Side-chain replacements in a minibinder against a Ppx/GppA phosphatase domain

The starting design was a helical minibinder of 94 residues, modelled against the Ppx/GppA phosphatase N-terminal domain-containing protein from Ignavibacteriales. All structures here were computed, and every verdict on binding came from calculation rather than experiment.

Target sequence: MENINSKRRRRAWISFLGAIIPEYQTDNSLLIDIGGGSTEVVFGNSKNIDFRRSLQLGVVSLKELFFSSNESLSNSSIEHARKHIVSKLSEIQETIPADTRTLAVAGTPTTLSAIINNVKNYSNELVNNTILKSEQVAGVCTQLQQMTPKEIRTSYGKIVEGREDLLVGGCLILEEFMKYFKINEVIVNTRGLRYGAIYDYLIKNNLYAINN

Starting design: MEELKKIFKKYPELRPFEKKIIKLFEEREKAKDPDTAFELYMAILDVLDEYRKKDKRAIAKFYLQLVKLDGKMTIKQSEIAEERLLESIERLEQ

Predicted starting complex, target first:
Amino acid sequence: MENINSKRRRRAWISFLGAIIPEYQTDNSLLIDIGGGSTEVVFGNSKNIDFRRSLQLGVVSLKELFFSSNESLSNSSIEHARKHIVSKLSEIQETIPADTRTLAVAGTPTTLSAIINNVKNYSNELVNNTILKSEQVAGVCTQLQQMTPKEIRTSYGKIVEGREDLLVGGCLILEEFMKYFKINEVIVNTRGLRYGAIYDYLIKNNLYAINN
Amino acid sequence: MEELKKIFKKYPELRPFEKKIIKLFEEREKAKDPDTAFELYMAILDVLDEYRKKDKRAIAKFYLQLVKLDGKMTIKQSEIAEERLLESIERLEQ
């Protein structure tokens, strides 16, 4: 058993726990966790995981494959990136019920929410539990594709710091994910890994009970 | 603050540190500026890491109270804090 695969499965579980406890424990939820080298997709609830997948798809790996030049983002590079994303998403053959609550965690959905909602006085509190509709994600994705990383930083300020060159890839992943599963909106969740890691420890040590 | 006091009551070996921890949590809760909020969040983690060997179960409960004060930091600051917290929790599991 590979330690890398075990760590990715544990990360997916931890991220999922953090996103659903305490509010969403009983009904099934779909989670996407967009990372640097991998994207985790989990479907289930606090008692039962129907499936979990770790895709070799992330904002850093996308940049390295398709956006390595900082001078231009060609339509060809974007189209190749979209095809790559769809290819990775197609590894998930399970169907998802209509109207499934969908949670998006990690830096990409958080940053996109801040952009879309014109967060001027940055606060992580303003972003948690915000809803991103599929047309909003598509719109900001188109907008970012037309900007250099420097223009992104200038336009959005500190909320994009450290992600200026990764946002296009992250936005494309989220957009294609929503298309693939026919998702009309996602709830941005900022609790993810840190809450999940704590709850996992507490549950394992009988310090927290999973109940309705 | 009631949850913090409950933890110190249940784990009396941590009472010598009660004033320091409560003061940091109170200052973090009141912080309005992102840099101050980040520095206090990291200071709380440093203190909790220092005492984790005394009682890992108590420290995990303090981590839960700390993450309830998330916010008021930039996205980058929040990511740094998250990574540091994950490292601290990993050490509890060892």
């Amino acid at each position: 058993m590979e330690n890398i695969n075990s760590k990715r499965r544990r990360r997916a579980w931890i991220s999922f726990l953090g996103a659903i406890i305490p509010e969403y424990q009983t009904d099934n939820s779909l989670l996407i966790d967009i990372g640097g080298g991998s994207t985790e997709v989990v479907f289930g609830n606090s008692k039962n995981i129907d499936f979990r997948r770790s895709l070799q798809l992330g904002v850093v790996s996308l940049k390295e494959l398709f956006f390595s030049s900082n001078e231009s983002l060609s339509n060809s590079s974007i189209e190749h990136a979209r095809k790559h994303i769809v290819s990775k998403l197609s590894e998930i053959q399970e169907t998802i019920p209509a109207d499934t609550r969908t949670l998006a965690v990690a830096g990409t959905p958080t940053t996109l929410s801040a952009i879309i909602n014109n967060v001027k006085n940055y606060s992580n509190e303003l972003v948690n539990n915000t809803i991103l509709k599929s047309e909003q994600v598509a719109g900001v994705c188109t907008q970012l594709q037309q900007m250099t990383p420097k223009e992104i930083r200038t336009s959005y300020g500190k909320i994009v710091e450290g992600r200026e060159d990764l946002l296009v890839g992250g936005c494309l992943i989220l957009e294609e994910f929503m298309k693939y599963f026919k998702i009309n909106e996602v709830i941005v969740n900022t609790r993810g890994l840190r809450y999940g890691a704590i709850y996992d420890y507490l549950i394992k040590n009988n310090l927290y009970a999973i109940n309705n | 603050m009631e949850e913090l006091k409950k933890i110190f009551k249940k784990y009396p070996e941590l009472r010598p540190f009660e004033k320091k921890i409560i003061k940091l949590f109170e200052e973090r809760e009141k912080a309005k500026d992102p840099d101050t909020a980040f520095e206090l969040y990291m200071a709380i983690l440093d203190v909790l890491d220092e005492y984790r060997k005394k009682d890992k179960r108590a420290i995990a409960k303090f981590y839960l109270q700390l993450v309830k004060l998330d916010g008021k930091m930039t996205i980058k600051q929040s990511e740094i804090a998250e990574e540091r917290l994950l490292e601290s929790i990993e050490r509890l599991e060892q």

The binder sat with helices 4 and 5 against the target helix that carries Arg194, Ile198 and Tyr201. The binder's Tyr63, Leu64, Val67 and Ile89 surrounded Ile198, while its Ala60 and Leu92 met Tyr201. Binder residues Asp70 and Glu82 formed salt bridges with the target's Arg194, and Glu79 with its Arg163. At the beginning of helix 5, Ile75 rested on the target's Thr110 and Tyr122.

Each variant was compared with the parent sequence, meaning the best design up to that point. Replacements were always in the binder, and residues numbered above 100 always belong to the target.

Variant 1. Asp70→Trp + Lys72→His, both in helix 4, was disfavored by the calculation. Trp70 made a backbone hydrogen bond to Asn124 but gave up the aspartate's salt bridge with Arg194. Lys72 had only grazed Ser123, Asn124 and Glu125, and histidine held no lasting contact. Val67 also lost its backbone hydrogen bond to Tyr195. The missing charge pair was a plausible cause, although neither replacement was tested alone.

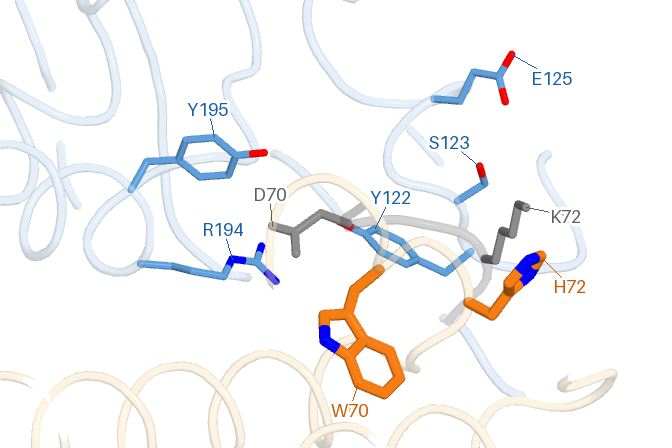
Asp70→Trp + Lys72→His near the target's Glu125, Arg194 and Tyr195, with old side chains in gray, new ones in orange and target residues in blue. In every panel, a dashed line is a polar contact in that particular model; only those that persist from model to model count as bonds in the text.

Variant 2. Gly71→Asn + Leu85→Trp was computed to be strongly unfavorable, and the binder could not be placed with confidence. In the parent, Gly71 of helix 4 lay just within reach of Asn124 and Glu125, and Leu85 of helix 5 leaned on Arg194. Both replacements added bulk, so crowding at either site was possible.

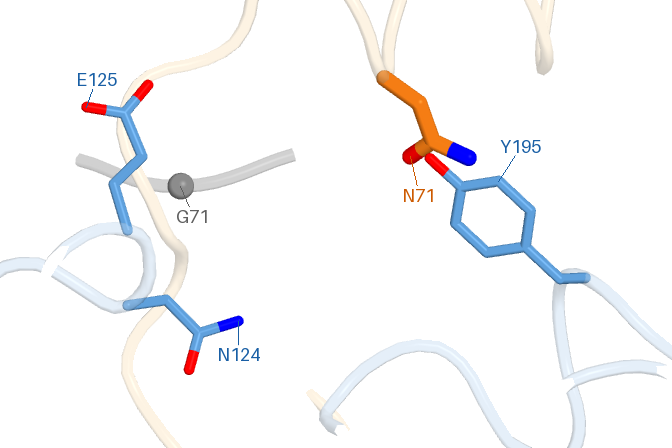
Gly71→Asn laid onto the parent's pose, beside the target's Asn124, Glu125 and Tyr195.

Variant 3. The calculation was essentially indifferent to Tyr63→Trp in helix 4. Tryptophan lay against Ile198 as tyrosine had, and the larger ring found no further partner. The parent was kept.

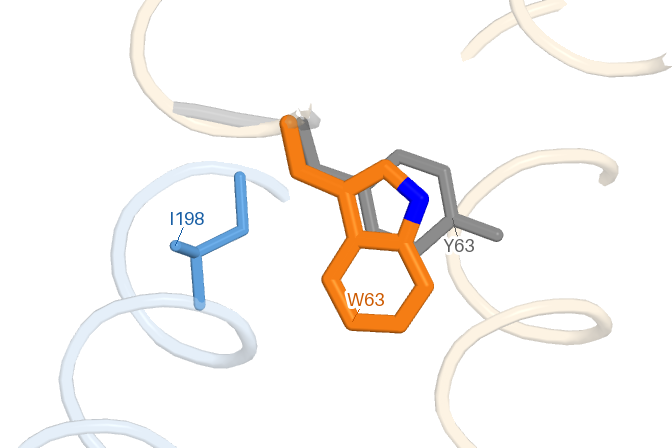
Tyr63→Trp next to the target's Ile198.

Variant 4. Glu93→Asp, at the end of helix 5, was computed to be about neutral. Glutamate had paired with the target's Arg10 and touched Tyr201, but it also sat near the like charge of Asp200. The shorter aspartate merely brushed Tyr201 and Lys204. Lost attraction and relieved repulsion may have cancelled.

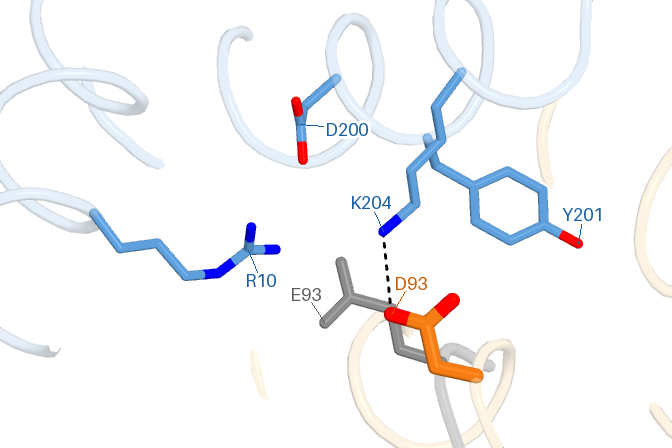
Glu93→Asp among the target's Arg10, Asp200, Tyr201 and Lys204.

Variant 5. Leu64→Arg + Thr74→Asp was heavily disfavored by the calculation, which yielded no reliable binding arrangement. Leu64 of helix 4 had been nestled against Ile198 and Tyr199, whereas Thr74, in the loop before helix 5, scarcely reached Tyr122. A long, charged arginine may have fitted poorly on that nonpolar patch, but its effect could not be separated from that of Asp74.

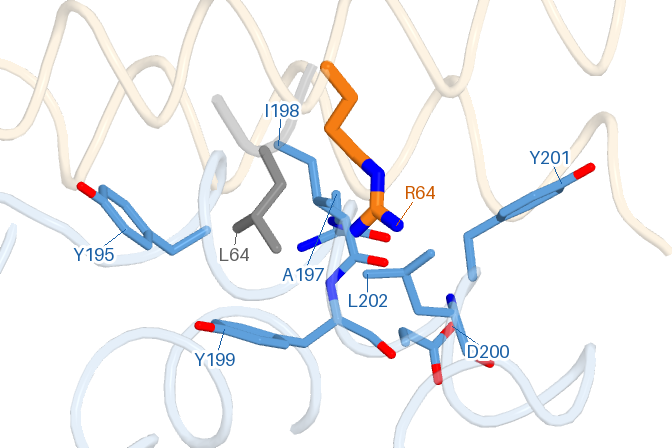
Leu64→Arg superposed on the parent's pose, near the target's Ile198, Tyr199 and Leu202.

Variant 6. Ile75→Met + Leu86→Trp, both in helix 5, was computed to be unfavorable. Trp86 kept the leucine's contact with Leu193 and added the target's Arg11, Ile14 and Ala197. Met75, however, left Thr110 and Tyr122 and only skimmed Arg163, and Glu93 lost its salt bridge to the target's Arg10. The broader contact at position 86 apparently did not repay these losses.

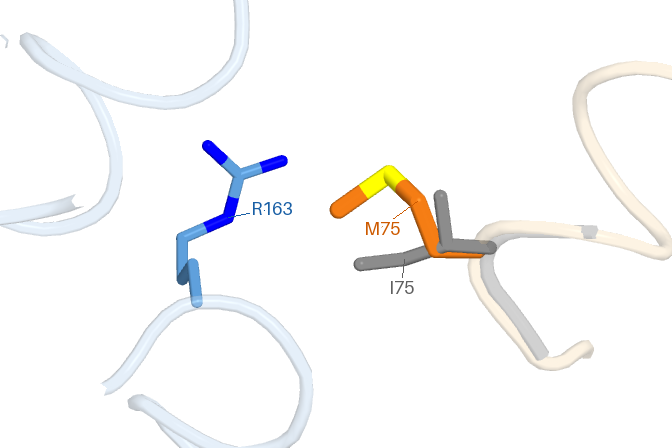
Ile75→Met near the target's Arg163, with the parent laid onto the new pose.

Variant 7. Tyr63→Leu + Ile75→Phe was favored by the calculation and became the parent sequence. Leu63 preserved the contact with Ile198. Phe75 retained Thr110 and Tyr122 and extended to Thr111 and Arg163, while Leu85 gained Ile198. A flat aromatic ring probably filled the site beside Tyr122 better than isoleucine, though the gain belonged to the pair.

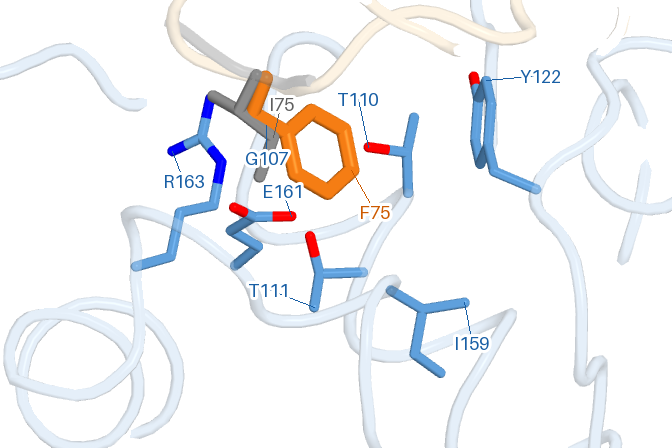
Ile75→Phe amid the target's Thr110, Thr111, Tyr122 and Arg163, with the previous parent laid onto the new pose.

Variant 8. Ala60→Val in helix 4 left the computed outcome about the same. Valine added Leu202 to the alanine's contact with Tyr201, and a backbone hydrogen bond appeared between the binder's Lys72 and Tyr122. These additions brought no clear benefit, so Ala60 stayed.

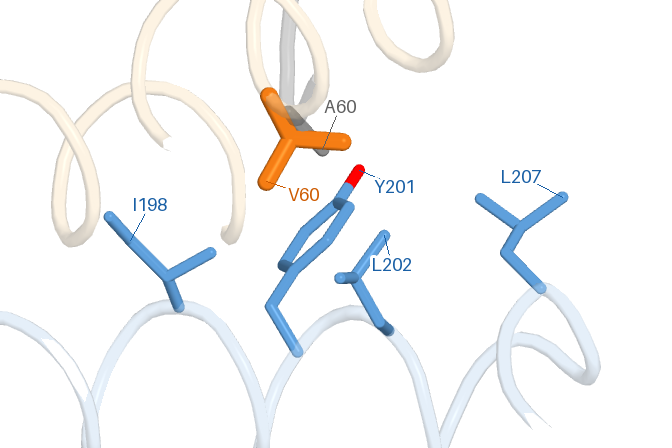
Ala60→Val beside the target's Tyr201 and Leu202.

Variant 9. The calculation disfavored Ala60→Val + Val67→Leu. Val60 again touched Tyr201 and Leu202. Leu67, also in helix 4, met Arg194, Tyr195 and Ile198 as valine had, but the backbone hydrogen bond to Tyr195 disappeared, as did the packing of Asp70 against Arg194. Because Val60 alone had been neutral, the longer leucine was the likelier cause in this background.

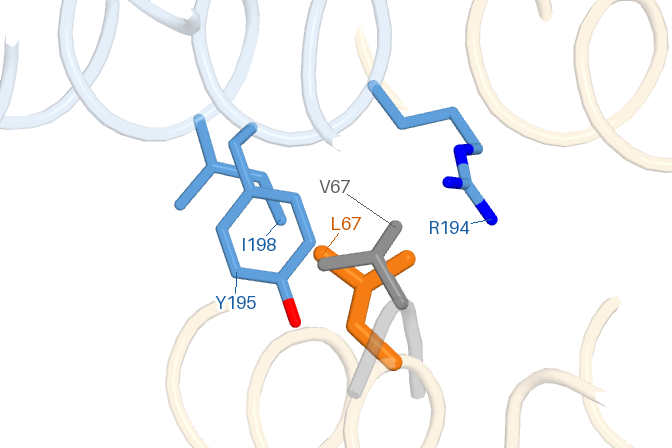
Val67→Leu against the target's Arg194, Tyr195 and Ile198.

Variant 10. Lys68→Ile in helix 4 was computed to be favorable and was carried forward. Lysine had hardly reached Tyr195, and isoleucine made no persistent target contact, so direct contacts did not explain the result. The binder did shift: its Lys56 now hydrogen-bonded to Asn205 and its Ile59 met Tyr201, while Arg57 left Leu207, Ala60 left Tyr201 and Leu64 left Ile198. The benefit presumably came through this reseating.

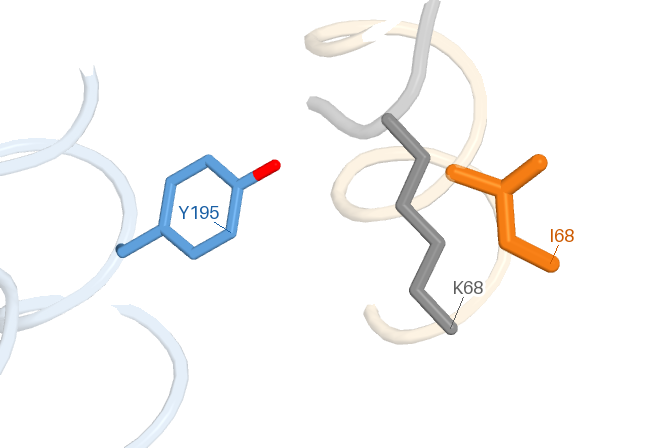
Lys68→Ile near the target's Tyr195.

Variant 11. Val67→Leu, alone on the new parent, was strongly disfavored by the calculation. Valine had packed against Tyr195, Ile198 and Tyr199, with a backbone hydrogen bond to Tyr195. Leucine lost both Tyr199 and that bond, and the binder adopted a different pose. With these neighbors, the extra carbon seemed hard to accommodate.

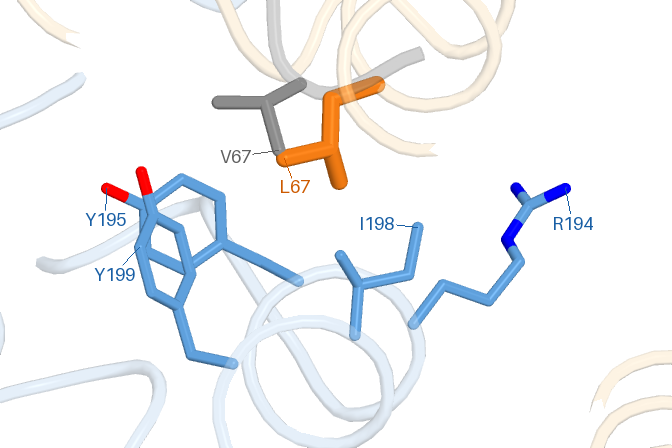
Val67→Leu with the target's Arg194, Tyr195, Ile198 and Tyr199.

Variant 12. Val47→Ala was neither favored nor disfavored to any clear degree. This position lay in helix 3, away from the interface, and neither side chain engaged the target. Valine was retained.

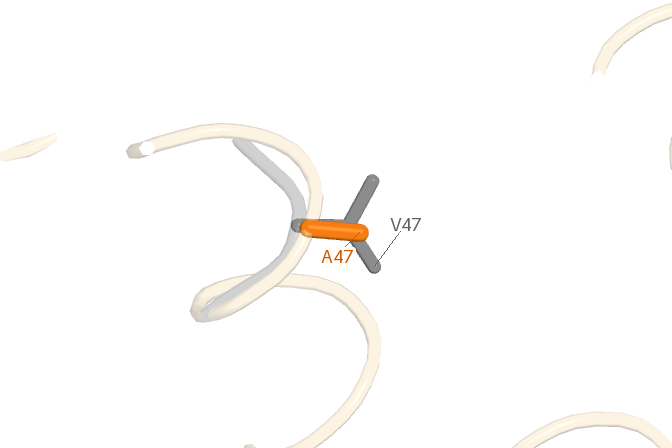
Val47→Ala, with no target residue close enough to be drawn.

Variant 13. Leu64→Asp + Val67→Leu was favored by the calculation, and both replacements entered the parent sequence. Leu64 had rested on Leu202, which the smaller aspartate barely reached. Leu67 now kept all of the valine's contacts: Tyr195, Ile198, Tyr199 and the backbone hydrogen bond. Since Leu67 alone had been strongly disfavored on the same parent, Asp64 changed its effect. Shortening the side chain one helical turn away may have made room, but Asp64 was never tested alone.

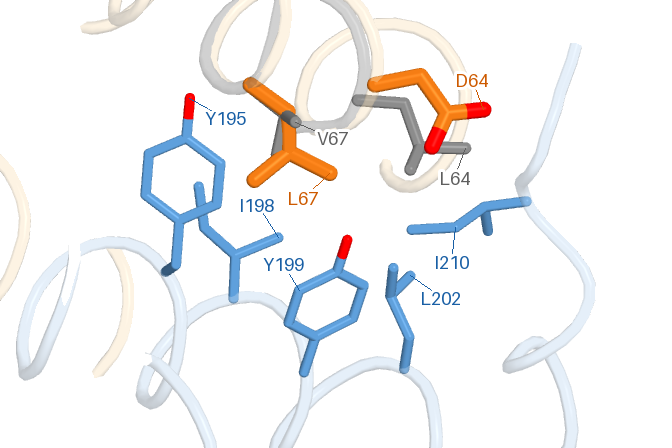
Leu64→Asp + Val67→Leu along the target's Tyr195, Ile198, Tyr199 and Leu202.

Variant 14. Leu92→His in helix 5 was computed to be highly unfavorable, leaving no trustworthy model of the complex. Leucine had lain against the ring of Tyr201. The more polar imidazole was probably a poor substitute in that hydrophobic contact.

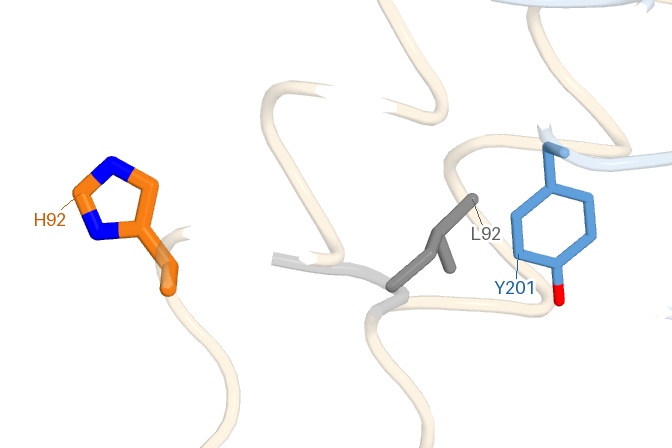
Leu92→His overlaid on the parent's pose, next to the target's Tyr201.

Variant 15. The calculation disfavored Asp70→Tyr by a wide margin. In the parent, this helix 4 aspartate formed a salt bridge with Arg194 and both backbone and side-chain hydrogen bonds with Asn124. Tyrosine kept the backbone bond and packed on Asn124, Thr190, Arg191 and Tyr195, but the other two polar links were gone. Ile89 also came away from Ala197 and Ile198. As in variant 1, aromatic bulk did not appear to compensate for the carboxylate.

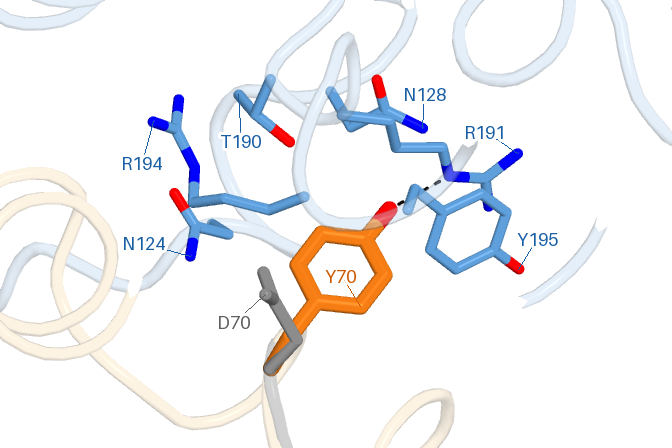
Asp70→Tyr among the target's Asn124, Thr190, Arg191, Arg194 and Tyr195.

Variant 16. Ile59→Leu + Phe75→Trp was computed to be very unfavorable. Leu59 in helix 4 maintained the contact with Tyr201. Phe75 had been enclosed by Ala106, Gly107, Thr110, Tyr122 and Thr190, whereas Trp75 touched only Tyr122. Hydrogen bonds to Asn124 were lost from binder positions 70, 71, 73 and 75. The indole was probably too large for the site, although a contribution from Leu59 could not be excluded.

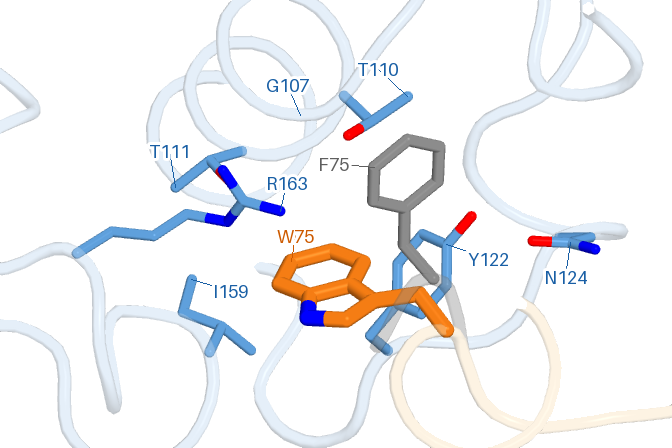
Phe75→Trp near the target's Gly107, Thr110, Tyr122 and Asn124.

The best design overall was variant 13, which carried Tyr63→Leu + Leu64→Asp + Val67→Leu + Lys68→Ile + Ile75→Phe. The calculation favored it greatly over the start and modelled its interface with confidence.

Final design: MEELKKIFKKYPELRPFEKKIIKLFEEREKAKDPDTAFELYMAILDVLDEYRKKDKRAIAKFLDQLLILDGKMTFKQSEIAEERLLESIERLEQ

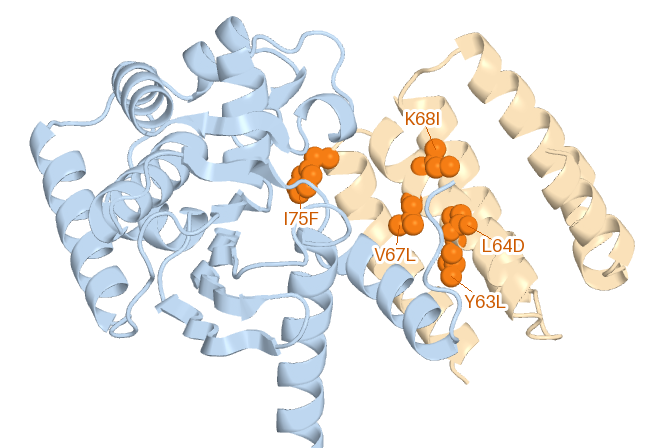
The whole final complex, with the target in pale blue, the binder in pale orange and the side chains that differ from the start as orange spheres.

Against this target, the predictions favored a hydrophobic face over the helix bearing Tyr195, Ile198 and Tyr201, supplied by the binder's Ile59, Leu63, Leu67, Leu85, Ile89 and Leu92. Leucine at 67 was favored only alongside Asp64. Phenylalanine was the preferred residue at 75, in the site between Thr110 and Tyr122. Isoleucine was preferred to lysine at 68, without a steady contact of its own.

The polar part of the modelled interface relied on acidic binder residues, with Asp70 and Glu82 at Arg194 and Glu79 at Arg163. Backbone hydrogen bonds from Gly71, Met73 and Phe75 to Asn124 completed it.

The predictions argued most clearly against an aromatic residue at 70 and histidine at 92. Methionine or tryptophan at 75, arginine at 64 and added bulk at 71 or 85 were also suspect, though each was seen only in a pair. Extra contacts were not enough in themselves, particularly when they displaced a salt bridge or the hydrogen bonds to Asn124.